Reshaping a minibinder against a CheY-family response regulator

The binder covers a helix of the target, the loop leading into it, and a neighbouring loop that runs into the start of another helix. Leucines and small side chains make up much of this surface, with charged and polar groups around them. The target is a CheY-subfamily two-component response regulator from Bacteria division CPR2, and the binder is a 66-residue helical miniprotein. All structures and binding outcomes here come from computer prediction, with nothing measured at the bench.

Target sequence: MKKVLIVEDNELLRTALGKGLLGLGFDVEAATNGQEGLEAAKKAGGDLSIILCDVMMPVMDGFQMLREIKQDPVLRRIPFVFLTAIGDLDRMEKGRELGVADFLIKDNVDLDKLTEVINKYA

Starting binder: MSEQERKREQVREAGRVAIRMFARRLGLTEEQVAEEFELFVDEILEALDDPEALEEILDRFLESLR

This is the structural model for those sequences.
């Protein structure tokens, strides 16, 4: 069973993503910001199959979290995918430089697309 | 626009992603799902800081589409 960490500060979207992925048979853990996400990833370690993370969040944003993940020799192997709003598209080059696996645009995402991405990288 | 109406619109905007996620899977149009979602907007707004309540509301919303 693939374990997905969702890092998203919007309460409705985080809950809907979690319910959608659980309904598809994934194991799901959720965090509300990059700091919680990093703590969850450290706790799960190698059991985590993929991280789906928003770019703009309070406390620790997605880039800060990605940087921390890539510095850890166990966690840096976990595929890290950004969920980004259209307004954040100019940040894609920075994400690629930091080693993000892919970007999904939240305005266009559905459960089929999420499954496709999870299966591609995880 | 009042603060409450602004908050409702924020719920609708976030809900649009959820609507898209589930409409195709259920064989419904986004409009059909959005119409049903509207009946839950006020409940969702009141439950944003209560994850268990929000999960229950979303369960009822999804059940109403069957």
């Amino acid at each position: 069973m693939k374990k997905v960490l969702i890092v998203e500060d919007n309460e409705l979207l985080r809950t809907a993503l979690g319910k959608g992925l659980l309904g598809l048979g994934f194991d799901v853990e959720a965090a509300t910001n990059g700091q919680e996400g990093l703590e969850a990833a450290k706790k799960a370690g190698g059991d985590l199959s993929i991280i789906l993370c928003d770019v703009m969040m309070p406390v620790m944003d997605g880039f800060q979290m990605l940087r921390e993940i890539k510095q850890d020799p166990v966690l840096r192997r976990i595929p890290f995918v950004f969920l980004t709003a259209i307004g954040d598209l100019d940040r894609m080059e920075k994400g690629r430089e930091l080693g993000v696996a892919d970007f999904l645009i939240k305005d266009n995402v559905d459960l089929d697309k999420l499954t496709e991405v999870i299966n591609k990288y995880a | 626009m009042s603060e409450q109406e602004r908050k409702r619109e924020q719920v609708r905007e976030a809900g649009r992603v959820a609507i898209r996620m589930f409409a195709r899977r259920l064989g419904l149009t986004e409009e059909q799902v959005a119409e049903e979602f509207e009946l839950f907007v006020d409940e969702i707004l009141e439950a944003l800081d209560d994850p268990e309540a929000l999960e229950e509301i979303l369960d009822r919303f999804l059940e109403s589409l069957r």

At the start, the binder's first helix lays A14, V17, M21 and F22 across target L12, L13, A16, L17, G20 and L111. The second helix reaches target L12 with F37 and I44, and the third runs along target E11, L12, T15 and K19. Each variant is built on the current lead and compared with it. Residues belong to the binder unless marked as the target's.

The first variant combines F22P and D59E and is predicted to bind far worse. F22 ordinarily rests on target G20 and L111, and D59 forms a salt bridge with target K19, but the variant cannot be placed on the target with confidence. Proline is the likelier culprit, since it removes the aromatic ring and a backbone NH needed within a helix, while glutamate keeps the charge. The two are not tested separately, and the starting design stays.

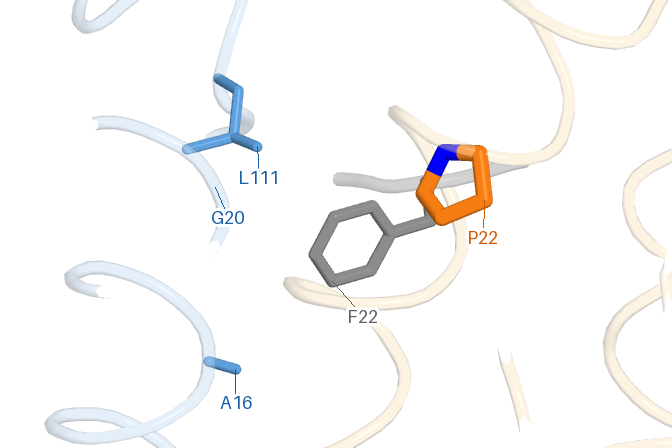
F22P is shown with target A16, G20 and L111, with the old side chain in gray, the new one in orange and the target's residues in blue. Only one of the repeated predictions is pictured each time, with dashes for its possible hydrogen bonds; a bond that most other predictions lack is treated as absent in the text.

With L58V, in the third helix, the modelled interaction gets stronger. Leucine lies against target L12, T15 and K19, whereas valine keeps only T15 and K19. L54 also lets go of target L12, and R20 gains contact with target D107. A shorter hydrophobic side chain may let the binder settle more comfortably, though the contacts alone do not explain the gain. This becomes the current lead.

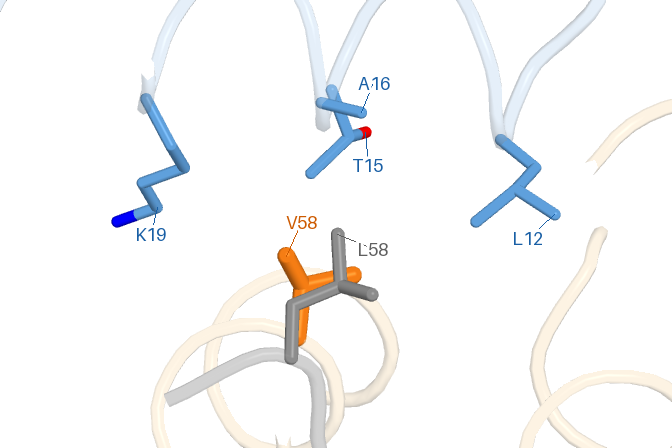
Position 58 carries L58V, drawn with target L12, T15, A16 and K19.

F37L and F40W, both in the second helix, leave predicted binding about the same. Leucine gives up the contact that F37 makes with target L12, and position 40 has no lasting hold on the target with either ring. Elsewhere, M21 gains a backbone hydrogen bond with target L111, and F22 and V58 reach target A16, while R20 leaves target D107 and N108. These shifts may cancel out. Neither substitution is kept.

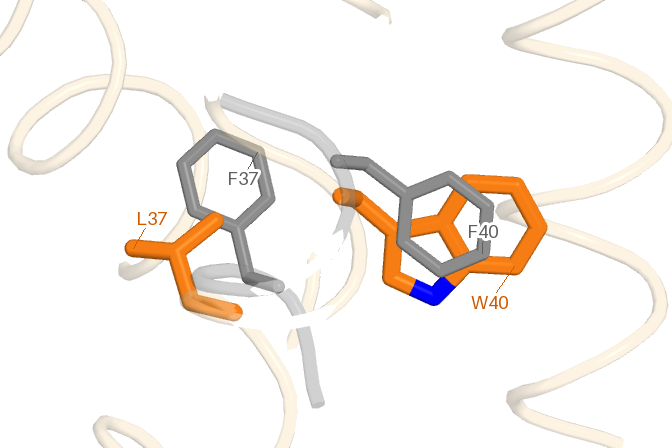
F37L and F40W are shown with the old binder overlaid on the new pose, and no target residue is near enough to be drawn.

The pair R25L and E55L is predicted to destabilize the complex. Position 25 in the first helix touches target L111 as either arginine or leucine. In the third helix, E55 has a salt bridge with target K19, while leucine only grazes target T15. F22 also moves from target G20 and L111 to A16, and V17 loses target K106. Depriving the lysine of a polar partner is a plausible cost, but R25L may contribute. The current lead is unchanged.

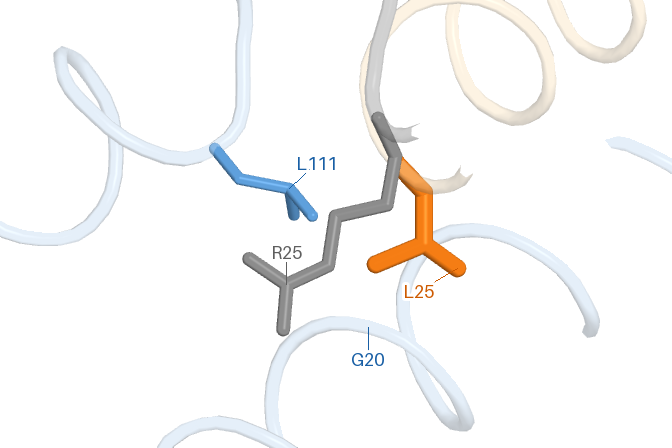
R25L appears beside target G20 and L111, with the old binder superimposed on the new pose.

V17A, in the first helix, is predicted to bind worse. Valine touches both target L13 and K106, but alanine reaches only L13. R20 also loses target D107 and N108, and new contacts from A14 to target N10 and from F22 to target A16 do not make up for it. Valine's extra carbons probably help hold this helix against the target loop, so V17 stays.

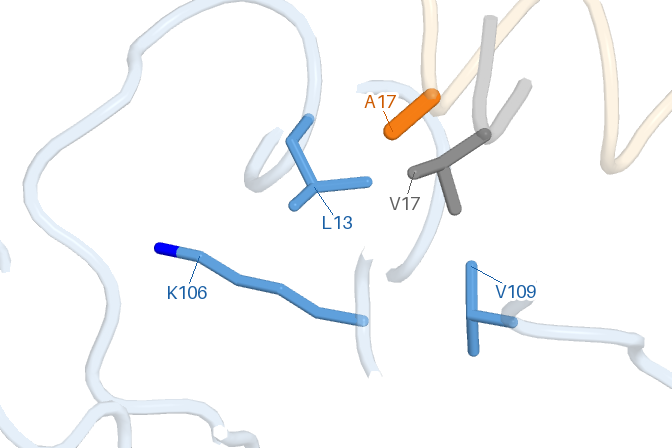
V17A is drawn with target L13, K106 and V109.

When R24N and L62E are made together, the modelled interaction gets much weaker, and no reliable bound arrangement emerges. In the current lead, R24 forms a salt bridge with target D110, and L62 sits at the fringe of target K19. Asparagine removes a favorable charge pair, while glutamate puts a charge where a leucine may support the binder's own helical packing. Either could matter, and both are discarded.

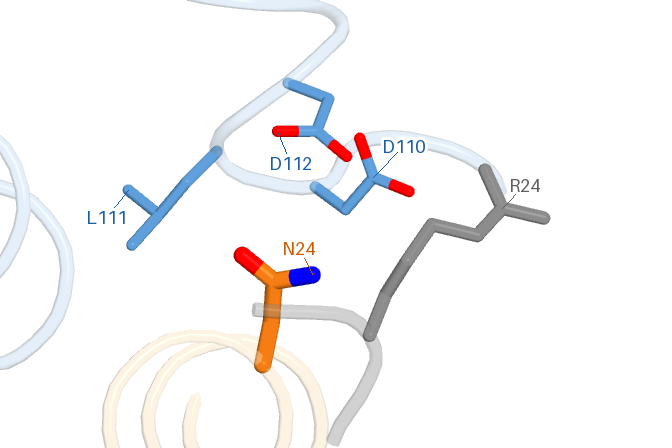
The view of R24N includes target D110, L111 and D112.

E55S is predicted to stabilize the complex. Glutamate lies against target K19 and forms a salt bridge with it, and serine replaces this with a hydrogen bond to the same lysine. Together with the earlier leucine variant, this suggests that position 55 suits a small polar partner for K19 and needs no charge, perhaps because D59 already supplies one. S55 joins V58 in the current lead.

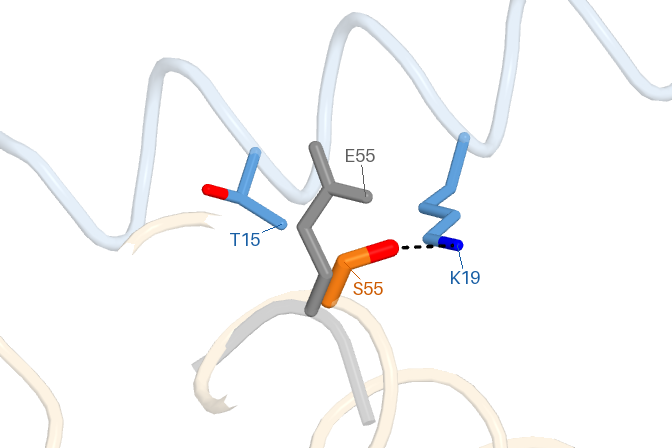
E55S is shown alongside target T15 and K19.

A variant with A18M and E56A is predicted to bind better. A18, in the first helix, only brushes target A16, whereas methionine lies against both target L12 and A16. Position 56 makes no sustained target contact before or after. Q10 gains a backbone hydrogen bond and packing with target N10, and V11 meets target L12, although F22 loses target G20 and L111. A flexible hydrophobic chain filling spare room is the natural explanation, but E56A could help indirectly, since alanine favors helices. Both carry forward.

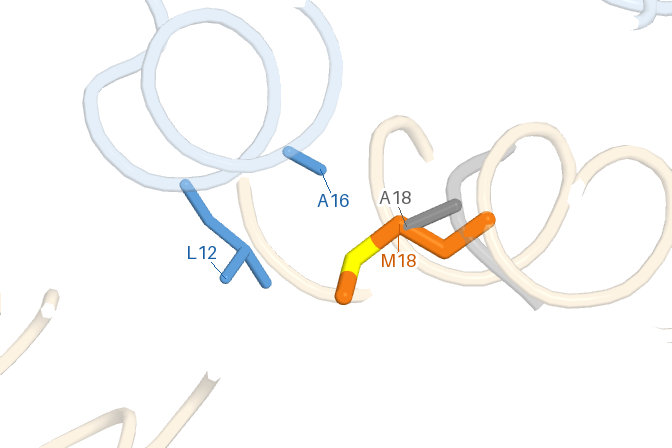
A18M is pictured with target L12 and A16.

A14V with M18F is predicted to destabilize the complex severely. Valine keeps alanine's contacts with target L12 and L13 and adds target N10, while phenylalanine touches target L12 and A16 just as methionine does. F22 regains target G20 and L111, but Q10 and V11 lose target N10 and L12. The bulkier, less adaptable pair probably levers the early part of the first helix away, so touching the same residues need not mean fitting as well. A14 and M18 remain.

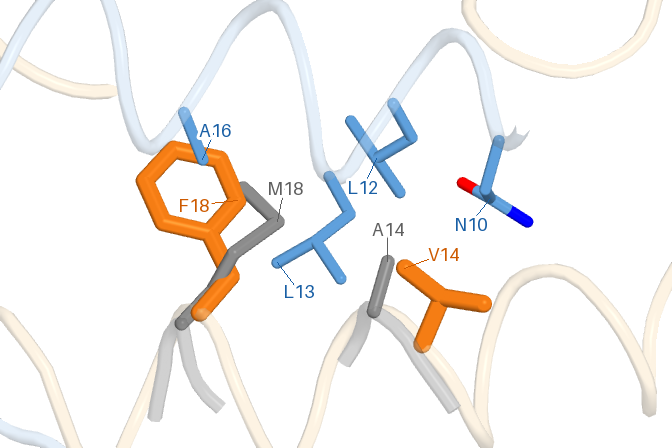
A14V and M18F are shown among target N10, L12, L13 and A16.

For F37V plus V58Q, the modelled interaction is far weaker. Valine at 37 no longer reaches target L12. Glutamine at 58 hydrogen bonds to the backbone of target L12 and touches L12 and T15, but gives up target K19. M18, R25 and L54 also lose target L12, L111 and E11, respectively. Since the F37L variant loses its L12 contact with no net penalty, suspicion falls on burying a polar amide at 58, though valine at 37 could also weaken the binder's core. The pair is dropped.

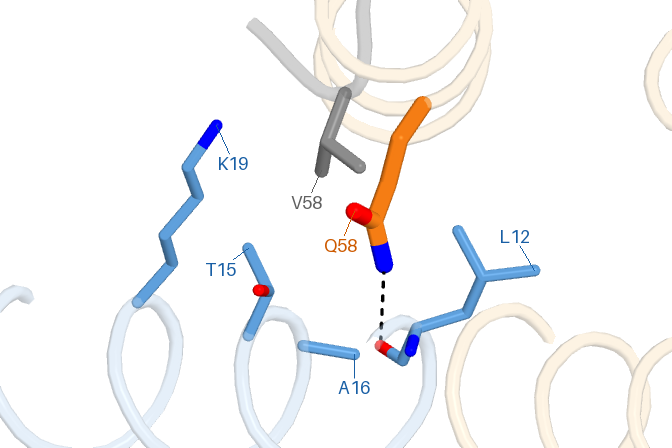
V58Q is drawn with target L12, T15, A16 and K19.

Q10R and R25M make essentially no difference to predicted binding. Arginine at 10 keeps the backbone hydrogen bond and packing with target N10 and adds a salt bridge with target E11, while E13 loses a hydrogen bond to target N10. Methionine at 25 touches target L111 as arginine does. An exposed salt bridge may earn little because water already satisfies both charges. The current lead stands.

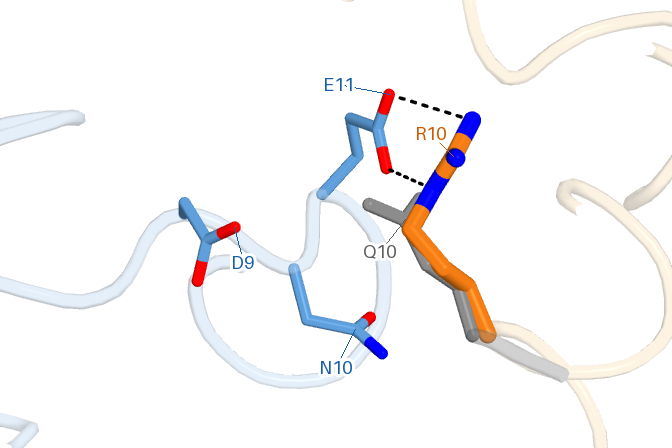
Q10R appears with target D9, N10 and E11.

A14L on its own is predicted to bind much worse. Alanine nestles against target L12 and L13, but leucine loses both and meets target N10 instead, through packing and a backbone hydrogen bond. As in the A14V variant, Q10 and V11 come away from target N10 and L12. This single substitution is good evidence that the helix lies too close to the target here for a large side chain. Alanine is retained.

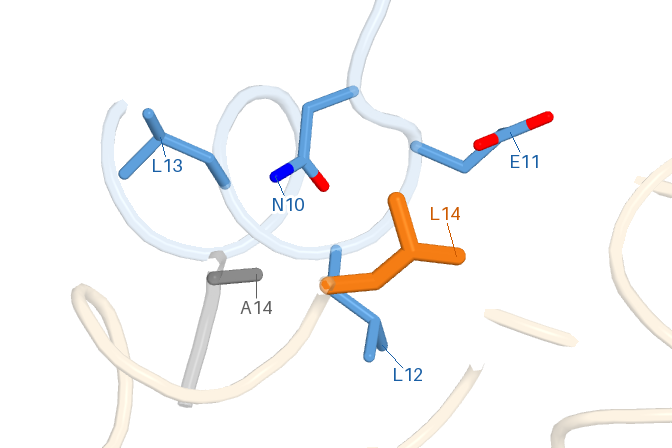
A14L is shown with target N10, E11, L12 and L13.

With R25V and D59Y, the modelled interaction weakens. Valine maintains the contact with target L111, but tyrosine only skims target K19, where aspartate forms a salt bridge. Losing that charge pair is the most visible cause, although valine's poor helix propensity could add to it. Neither substitution is adopted.

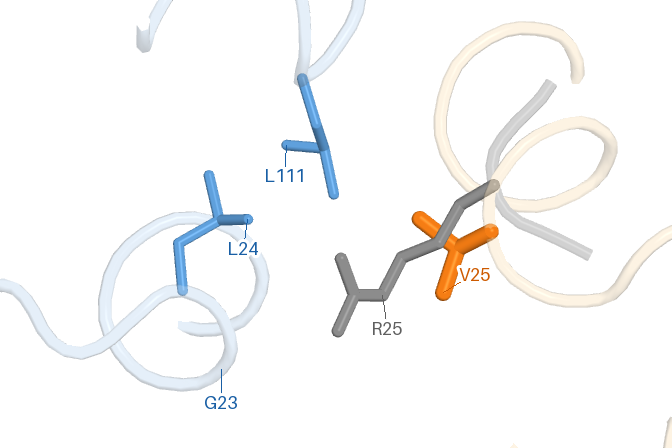
R25V is pictured near target G23, L24 and L111.

L48K, in the loop between the second and third helices, is predicted to destabilize the complex greatly. Leucine makes only glancing contact with target E11 and L12. Lysine stays marginally near E11 without forming a salt bridge, and Q10 and V11 again lose target N10 and L12. The leucine may support the packing at this end of the binder, which would explain why so peripheral a residue matters. L48 stays.

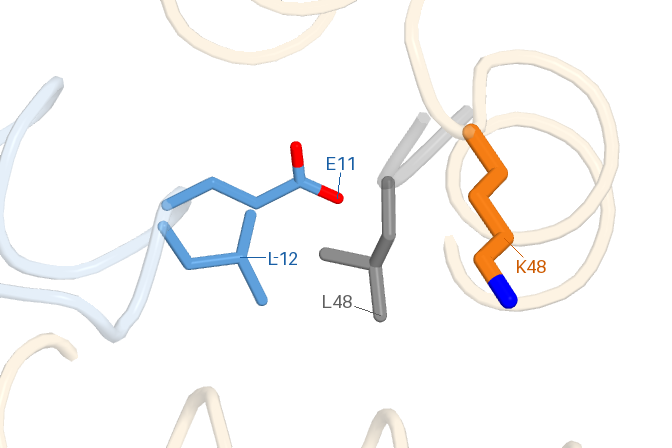
L48K is drawn beside target E11 and L12.

The combination of L26F and D49G is predicted to bind better. Position 26, in the first helix, has no persistent target contact in either form. Neither does the loop residue D49, but glycine there makes a backbone hydrogen bond with target E11. F22 now rests on target A16, G20 and L111, while Q10 packs less against target N10, E13 loses its hydrogen bond there, and R16 loses a salt bridge with target D107. Glycine may let the loop approach E11 while removing a repelling charge, and F26 might help seat F22. Their shares cannot be separated, and both enter the current lead.

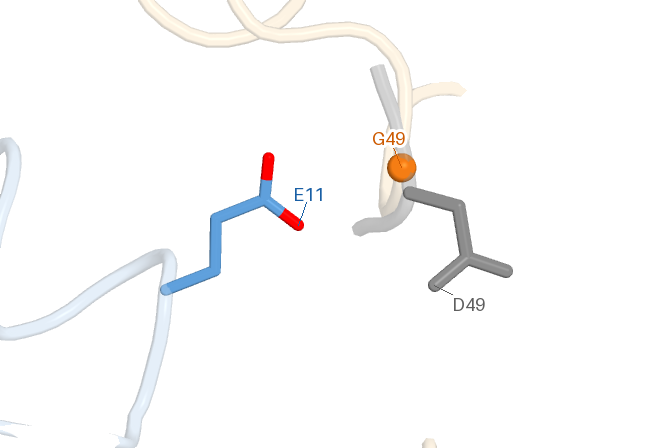
D49G is shown with target E11.

R16P and R24E, both in the first helix, leave the modelled interaction about as strong as before. R16 is only loosely near target D107, and proline has no regular contact. R24, by now paired with target D112, becomes a glutamate lying against the like charges of target D110 and D112. Q10 and L48 gain contacts around target N10 and E11, while F37 loses target L12. The contacts do not readily explain why a helical proline and a charge reversal are tolerated, but the result argues against the R24 salt bridge being essential. Neither is kept.

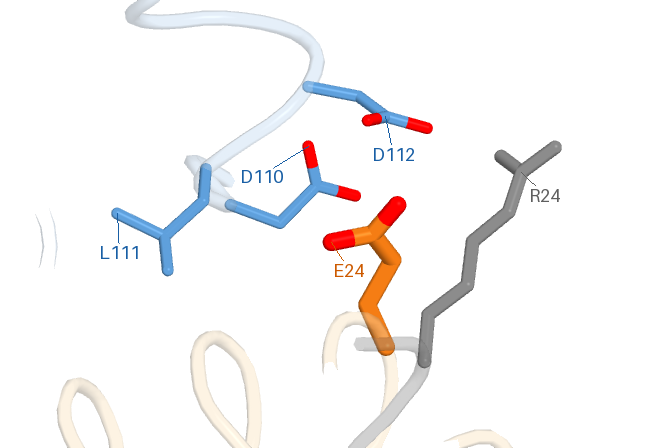
R24E is drawn with target D110, L111 and D112.

The best design overall carries A18M, L26F, D49G, E55S, E56A and L58V. It is predicted to bind far better than the starting design, with a confidently modelled interface.

Final binder: MSEQERKREQVREAGRVMIRMFARRFGLTEEQVAEEFELFVDEILEALGDPEALSAIVDRFLESLR

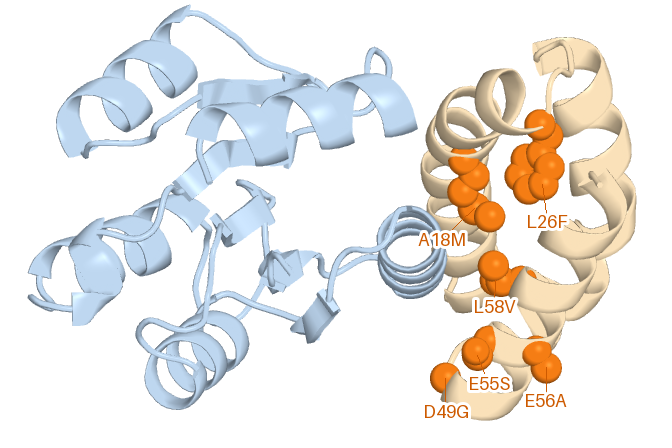
The whole final complex has the target in pale blue, the binder in pale orange and the side chains that differ from the start as orange spheres.

For this target, the predictions favor a closely fitted hydrophobic face over target L12, L13, A16, L17, G20 and L111. That means a small alanine at 14, valine over alanine at 17 and a flexible methionine at 18, with M21 and F22 covering the far end. V11, F37, I44 and L54 surround target L12, and leucine at 48 appears to support that region. Along target T15 and K19, the preferred set is a compact hydrophobic V58, a small polar S55 and an acidic D59, while glycine at 49 offers its backbone to target E11.

The predictions most clearly disfavor bulk at 14, trimming 17 and lysine at 48. Paired substitutions also caution against proline at 22, glutamine at 58, glutamate at 62 and removing the polar partners of target K19. Salt bridges at the rim, from positions 10 and 24, seem to count for less in predicted binding than the fit of the hydrophobic center.